# Fitting a minibinder to a LuxR family regulator

How can a small helical protein cover exposed leucines and phenylalanines while also accommodating the acidic side chains and open backbone groups among them? That is the problem posed by this site on a LuxR family transcriptional regulator from Bacteroidota.

Target sequence: MNAISIVIADAQHLIRAGLRHLVSQDGRFQVIGEASDEDDLRQKLSALQPDVVILDYDQEGAFSISTINRLKKQHPNVRIMVMSDDDEKERIYKVLQLGVNGFLTKGCGEEEVFDAIKATAKGEKLFCTRVLDYLLEKSFPEQQQKPAERESVSCGPTPLSPREIEIVRHIARGLIAKEIASELNLSTHTIYTHRKNIMKKLNLSSASELILYAVDIGIVDGRQIPS

Starting binder: SAEIFKMIASSLINRRRASVTIINNFFRAVQRYEPKMSREERLEVLRMLVRVGKKYSGSESIRVALRLSELRLREVEQ

This is the structural model for those sequences.
């Protein structure tokens, strides 16, 4: 079985040496060349035909975002994994639109680097968390976004009254307004009014969003959702 | 656009780990915007969303999001 062939493109010798050392520890990968600027990289691509190029485009005088565009035009089958500490959102987005397969920071761990090389070799995508956050933020600024640091579902304060929470639980069970009205001994009109007020309070636009919100903040157990 | 959703989904599928928050935000974004896509785009995006949900189904909130996405996919497939 042939190892994934890699060319490392970075203007800084110590970065290339560090990446070569890291990647060479794993028999699935083989560094077959290095490049310190765009001209060197283009020559190496023509000569070596690597499976993956690891590139830092953010190196004035050596590489640029335009490097990626030119490489893709001249070598349409080349698969590019970016390793860069560039944190400018518009530049990152532009790089992703050019079709790179991976985007990691230089501080990423060994495990992430190996996974990104594998995904890149397959023509698939793998981005670090910061890049994923930028894509969500950039593309959907109207999205109500919970803080990224929340990792688990936990109970927290809610603007919903006890009656509204009860109604949300029944909605999550899959009951329609008429069924909820019957169970709570209220009119169907009253249930529609409560649903409307709940959606307005939470700035939500669909029942699916309401159910996901309720599970996320812990007022509904996901096992209560009908299969 | 559909292309951005596909990039996010592909990355989540290939990552070893991702926060529950980022995954839930992705589900919410798709649910809000997929009705504005063409049918073909919706099918592609929803299929990838289901794959993401299956991969990260250790969280209760993600399991709910997955179930809802599966139902929506069946609706669009008709």
């Amino acid at each position: 079985m042939n190892a994934i062939s890699i060319v490392i493109a970075d203007a800084q010798h110590l970065i290339r040496a560090g990446l070569r050392h890291l990647v060479s520890q794993d028999g699935r990968f083989q560094v077959i060349g290095e490049a310190s600027d765009e001209d060197d990289l283009r020559q190496k691509l023509s000569a070596l035909q690597p499976d993956v190029v690891i590139l830092d485009y953010d190196q004035e005088g050596a590489f640029s975002i335009s490097t990626i565009n030119r490489l893709k035009k001249q070598h349409p089958n080349v698969r590019i994994m970016v390793m860069s500490d560039d944190d400018e959102k518009e530049r990152i987005y532009k790089v992703l639109q050019l079709g790179v397969n991976g985007f990691l920071t230089k501080g990423c761990g060994e495990e992430e680097v190996f996974d990104a090389i594998k995904a890149t070799a397959k023509g698939e995508k793998l981005f670090c968390t910061r890049v994923l956050d930028y894509l969500l933020e950039k593309s959907f600024p109207e999205q109500q976004q919970k803080p990224a640091e929340r990792e688990s579902v936990s109970c927290g304060p809610t603007p919903l009254s006890p009656r509204e929470i009860e109604i949300v639980r029944h909605i999550a069970r899959g009951l329609i307004a008429k069924e909820i009205a019957s169970e709570l001994n209220l009119s169907t009109h009253t249930i529609y009014t409560h649903r409307k007020n709940i959606m307005k309070k939470l700035n939500l636009s669909s029942a699916s969003e309401l159910i996901l919100y309720a599970v996320d903040i812990g007022i509904v157990d996901g096992r209560q959702i009908p299969s | 656009s559909a292309e951005i959703f596909k990039m996010i989904a592909s990355s989540l599928i290939n990552r070893r780990r991702a926060s529950v928050t980022i995954i839930n935000n992705f589900f919410r974004a798709v649910q809000r915007y997929e009705p504005k896509m063409s049918r073909e785009e919706r099918l592609e995006v929803l299929r990838m969303l289901v794959r993401v949900g299956k991969k990260y189904s250790g969280s209760e909130s993600i399991r709910v999001a997955l179930r809802l996405s599966e139902l929506r996919l069946r609706e669009v497939e008709q």

All structures and binding changes here are computational predictions, not experimental observations. Each trial edits the parent, the best binder so far.

## Helix 2 and the target's leucines

Q: Trial 1 combines I22L and Q31F in helix 2. What happens?

A: The pair is predicted to boost binding, and both edits carry forward. Binder Q31 touches only target S208, whereas F31 also covers E209 and L212 and hydrogen-bonds through its backbone to S206. L22 keeps target L132 but leaves T129 and D133. A ring against leucine plausibly helps, though neither edit can be credited alone.

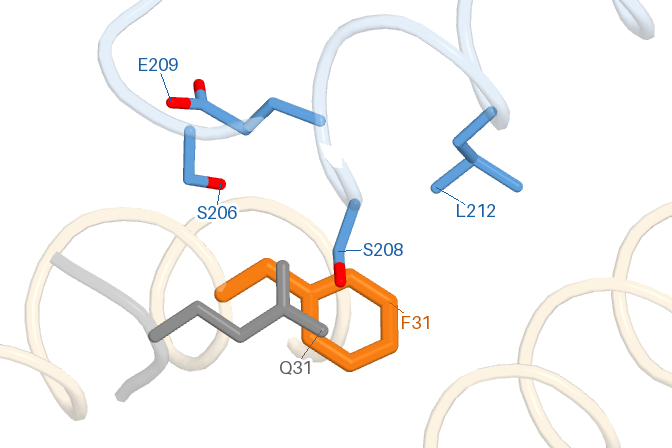
Q31F, with the old side chain gray, the new one orange, and target S206, S208, E209 and L212 blue. Dashes in these pictures mark polar contacts in a single prediction; some don't hold up in repeat predictions, and the text doesn't count them.

Q: What does R28Q, in the same helix, do in trial 2?

A: It is predicted to diminish binding, so the parent stays. Neutral glutamine cannot keep arginine's salt bridge to target E209. The binder shifts, and its F31 loses target S206, S208 and L212, suggesting that the charge helps position this helix.

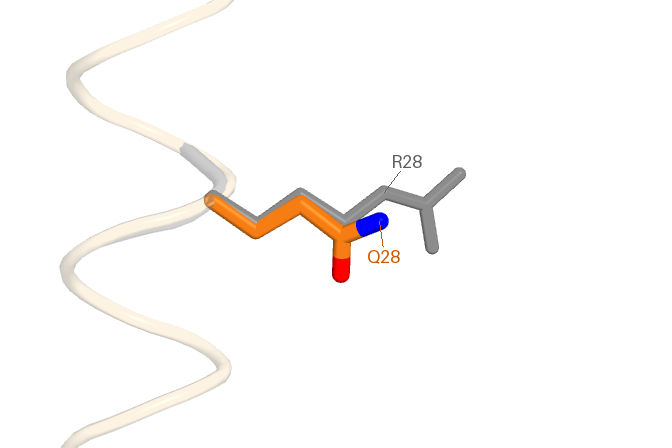
R28Q, with the old binder laid onto the new pose.

Q: How does L22A fare in trial 3?

A: Predicted binding diminishes, and the edit is dropped. Leucine rests against target L132, while alanine merely grazes L136. A methyl group is probably too short to cover this nonpolar patch.

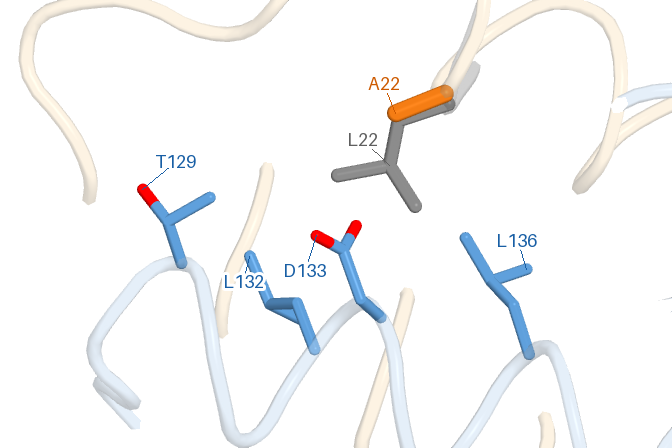
L22A beside target T129, L132, D133 and L136.

## The target's loop and acidic patches

Q: Trial 4 makes S11W in helix 1. What follows?

A: Binding is predicted to diminish sharply, so serine stays. Both residues contact target L126, F127 and L132 and hydrogen-bond to the F127 backbone. However, binder S10 and N14 lose packing contacts, which suggests that the bulky indole disturbs its neighbours' fit.

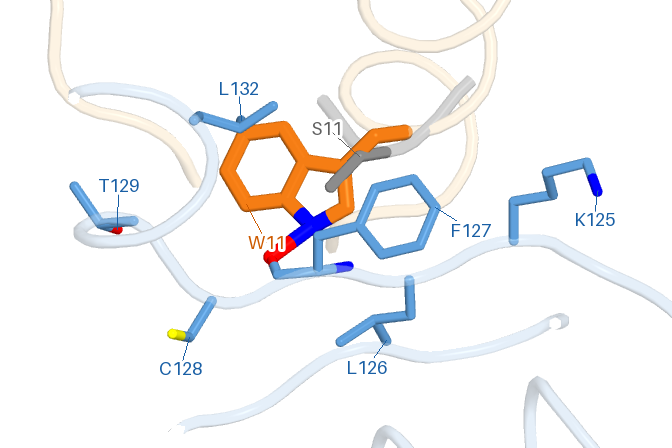
S11W among target K125, L126, F127 and L132.

Q: What comes of R32I in helix 2 with E60I in helix 4, in trial 5?

A: Together they are predicted to diminish binding greatly, and neither is kept. I32 retains target F140 but loses arginine's salt bridge to E209 and hydrogen bond to the N203 backbone. Binder position 60, previously at the fringe, now meets target E209, L212 and Y213. The pose shifts and binder F31 loses contacts, so the new packing may come at the expense of the old.

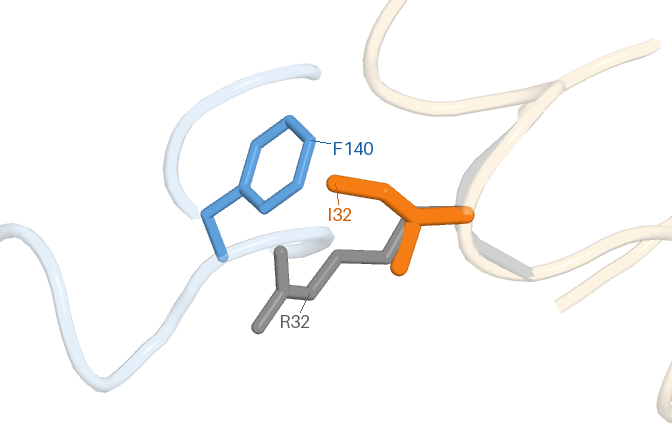
R32I near target F140, with the old binder laid onto the new pose.

Q: Trial 6 pairs N14Q in helix 1 with R32D. What is the result?

A: Predicted binding diminishes steeply, leaving the parent in place. Q14 lacks asparagine's hydrogen bond to the target K125 backbone. D32 exchanges arginine's partners, including target E209, for a hydrogen bond to Q143, and the binder moves. Reversing a charge near glutamate is a likely cost, but either edit could contribute.

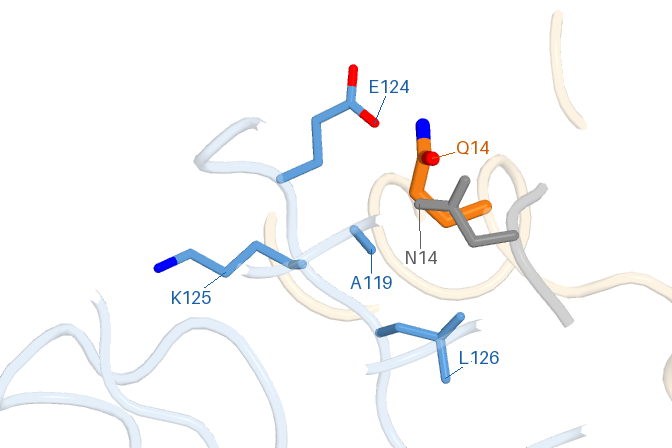
N14Q with target A119, E124, K125 and L126.

## Helix 4 and the target's tail

Q: In trial 7, how do S10K in helix 1 and V64L in helix 4 perform?

A: They are predicted to diminish binding and are set aside. K10 still touches target K125 but loses serine's hydrogen bond to its backbone. Where V64 meets target V215 and G222, L64 meets L212, V215 and I225. Broader nonpolar contact may not repay the missing bond, although the effects are not separated.

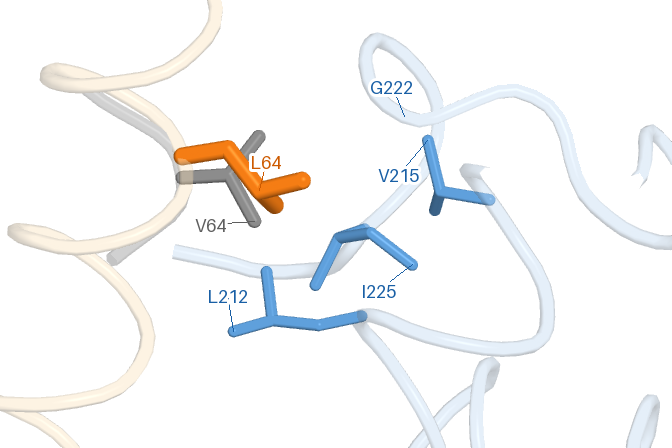
V64L amid target L212, V215, G222 and I225.

Q: What about L71F, further along helix 4, in trial 8?

A: Predicted binding is essentially unchanged, and the parent stays. Leucine touches target S227, while phenylalanine finds no lasting partner. That contact with the chain's end seems to matter little.

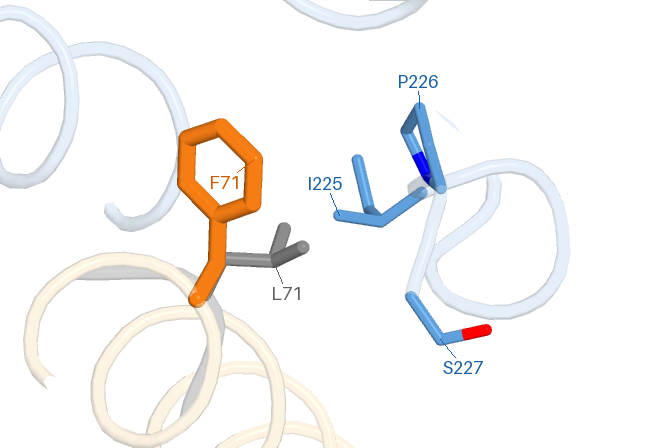
L71F near target I225, P226 and S227.

## Charged and nonpolar surfaces

Q: Trial 9 joins S1A at the binder's tip with R15W in the loop after helix 1. What changes?

A: Binding is predicted to diminish, so neither edit is retained. A1 gains contact with target F140. W15 lies against target E112, L126 and C128, giving up arginine's salt bridge to E112 and hydrogen bonds to T129 and the F127 backbone. The rigid ring may fit awkwardly, but the contacts do not settle the cause.

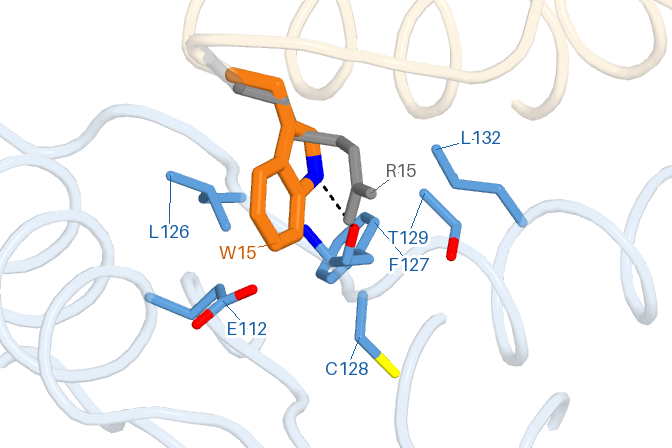
R15W beside target E112, L126, F127, C128 and T129.

Q: How does trial 10, R32E with L68F in helix 4, compare?

A: This pair is predicted to diminish binding and is discarded. E32 places a negative charge beside target E209, where arginine forms a salt bridge. F68 leaves target I211 and L212 for A207, and the pose shifts. Repulsion and lost nonpolar contact are both plausible causes.

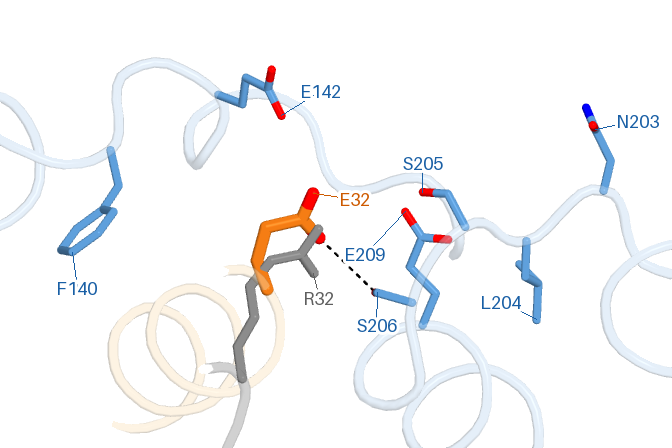
R32E with target F140, N203, S205 and E209.

Q: What is the effect of I8R, in helix 1, in trial 11?

A: It is predicted to diminish binding severely, so isoleucine remains. Binder I8 nestles among target L132, L135 and L136. The arginine variant cannot be placed reliably, leaving its contacts unknown, but burying a charge among leucines is probably costly.

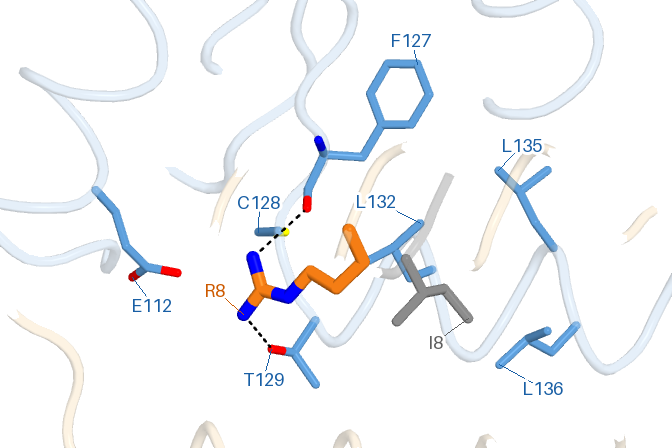
I8R with target L132, L135 and L136.

## Around helices 1 and 2

Q: Trial 12 makes S1N. Does it matter?

A: Binding is predicted to hold about level, and the parent stays. Neither small polar residue makes sustained contact with the target, consistent with a tip exposed to water.

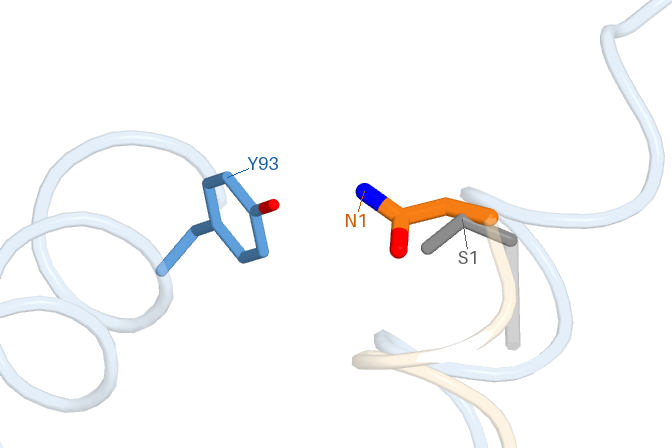
S1N near target Y93.

Q: What does N25H, in helix 2, do in trial 13?

A: The edit is predicted to boost binding and enters the parent. Asparagine only brushes target L136 and Q144, whereas histidine settles against L136. Its flat ring probably covers the leucine better while remaining polar. Elsewhere, binder I4 gains target F140, and binder N14 hydrogen-bonds to target E124.

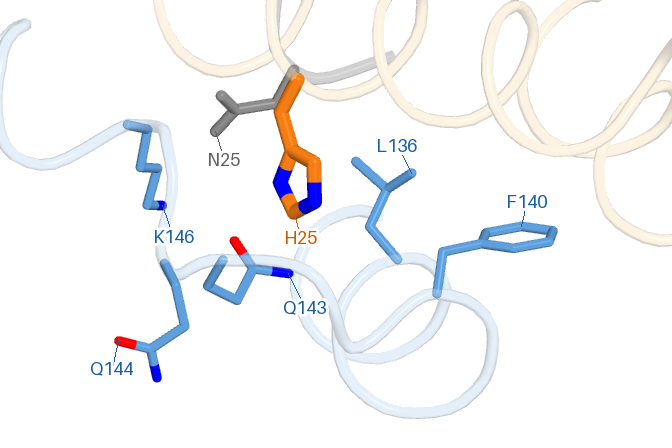
N25H beside target L136, F140 and Q144.

Q: In trial 14, how does the loop edit R15L fare?

A: Predicted binding gets a boost, and L15 carries forward. Leucine keeps target L126 while surrendering arginine's salt bridge and hydrogen bonds. Binder L12 and L22 gain target L132 and T129, respectively. Arginine's polar bonds may scarcely repay the cost of shedding water, and leucine may fit more easily than the tryptophan tried alongside S1A.

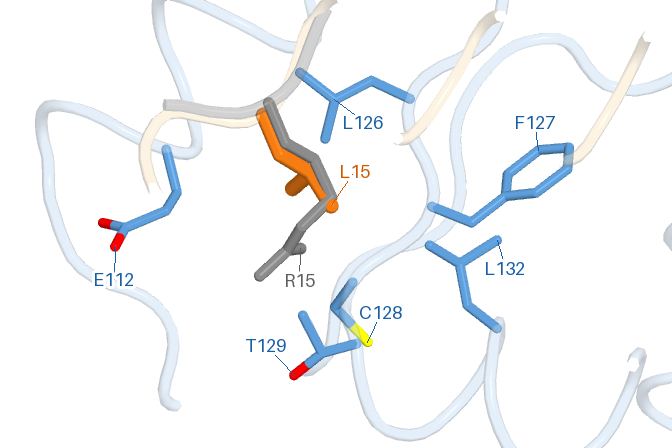
R15L with target E112, L126, T129 and L132.

Q: Trial 15 makes H25R. What results?

A: Little change in binding is predicted, so histidine stays. In this parent, H25 contacts target L136, E137 and E142 and hydrogen-bonds to the F140 backbone. R25 keeps target L136 and forms a salt bridge with D133. Covering that leucine may matter more than the choice of polar partner.

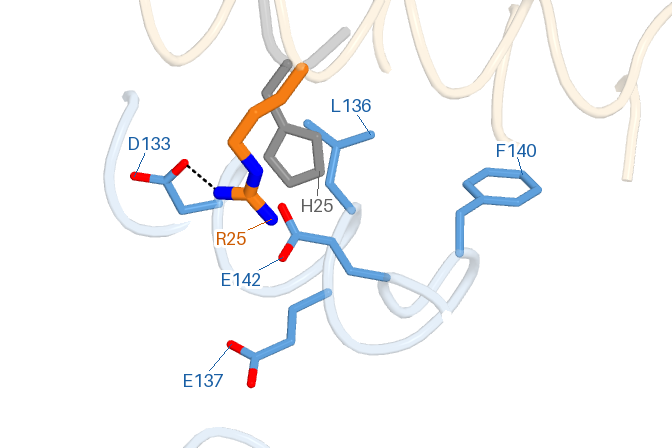
H25R among target D133, L136, E137, F140 and E142.

## The whole interface

The best design carries I22L, Q31F, N25H and R15L, which together are predicted to boost binding greatly over the start.

Final binder: SAEIFKMIASSLINLRRASVTLINHFFRAVFRYEPKMSREERLEVLRMLVRVGKKYSGSESIRVALRLSELRLREVEQ

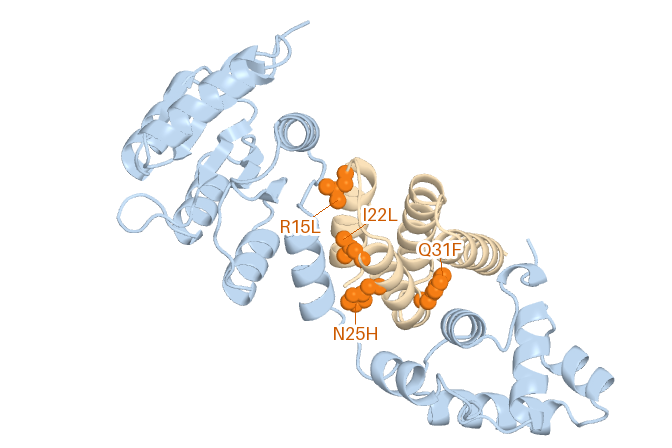
The final complex, with the target pale blue, the binder pale orange, and side chains that differ from the start as orange spheres.

The predictions favor nonpolar cover for target L132, L135, L136 and F140, supplied by binder residues including I4, I8, L22 and F26, with histidine or arginine at position 25 reaching target L136. Along the target loop from K125 to F127, they favor the binder's compact hydrogen-bonding S10, S11 and N14, followed by leucine at 15.

Around target E209 and L212, the favored binder has F31, arginines at 28 and 32 for nearby glutamates, and aliphatic V64 and L68, though of these only position 28 is tested alone. The predictions argue against charge at binder position 8, great bulk at 11, a tiny side chain at 22 and loss of charge at 28. With less certainty, because the edits come in pairs, they also disfavor tryptophan at 15 and replacing arginine at 32.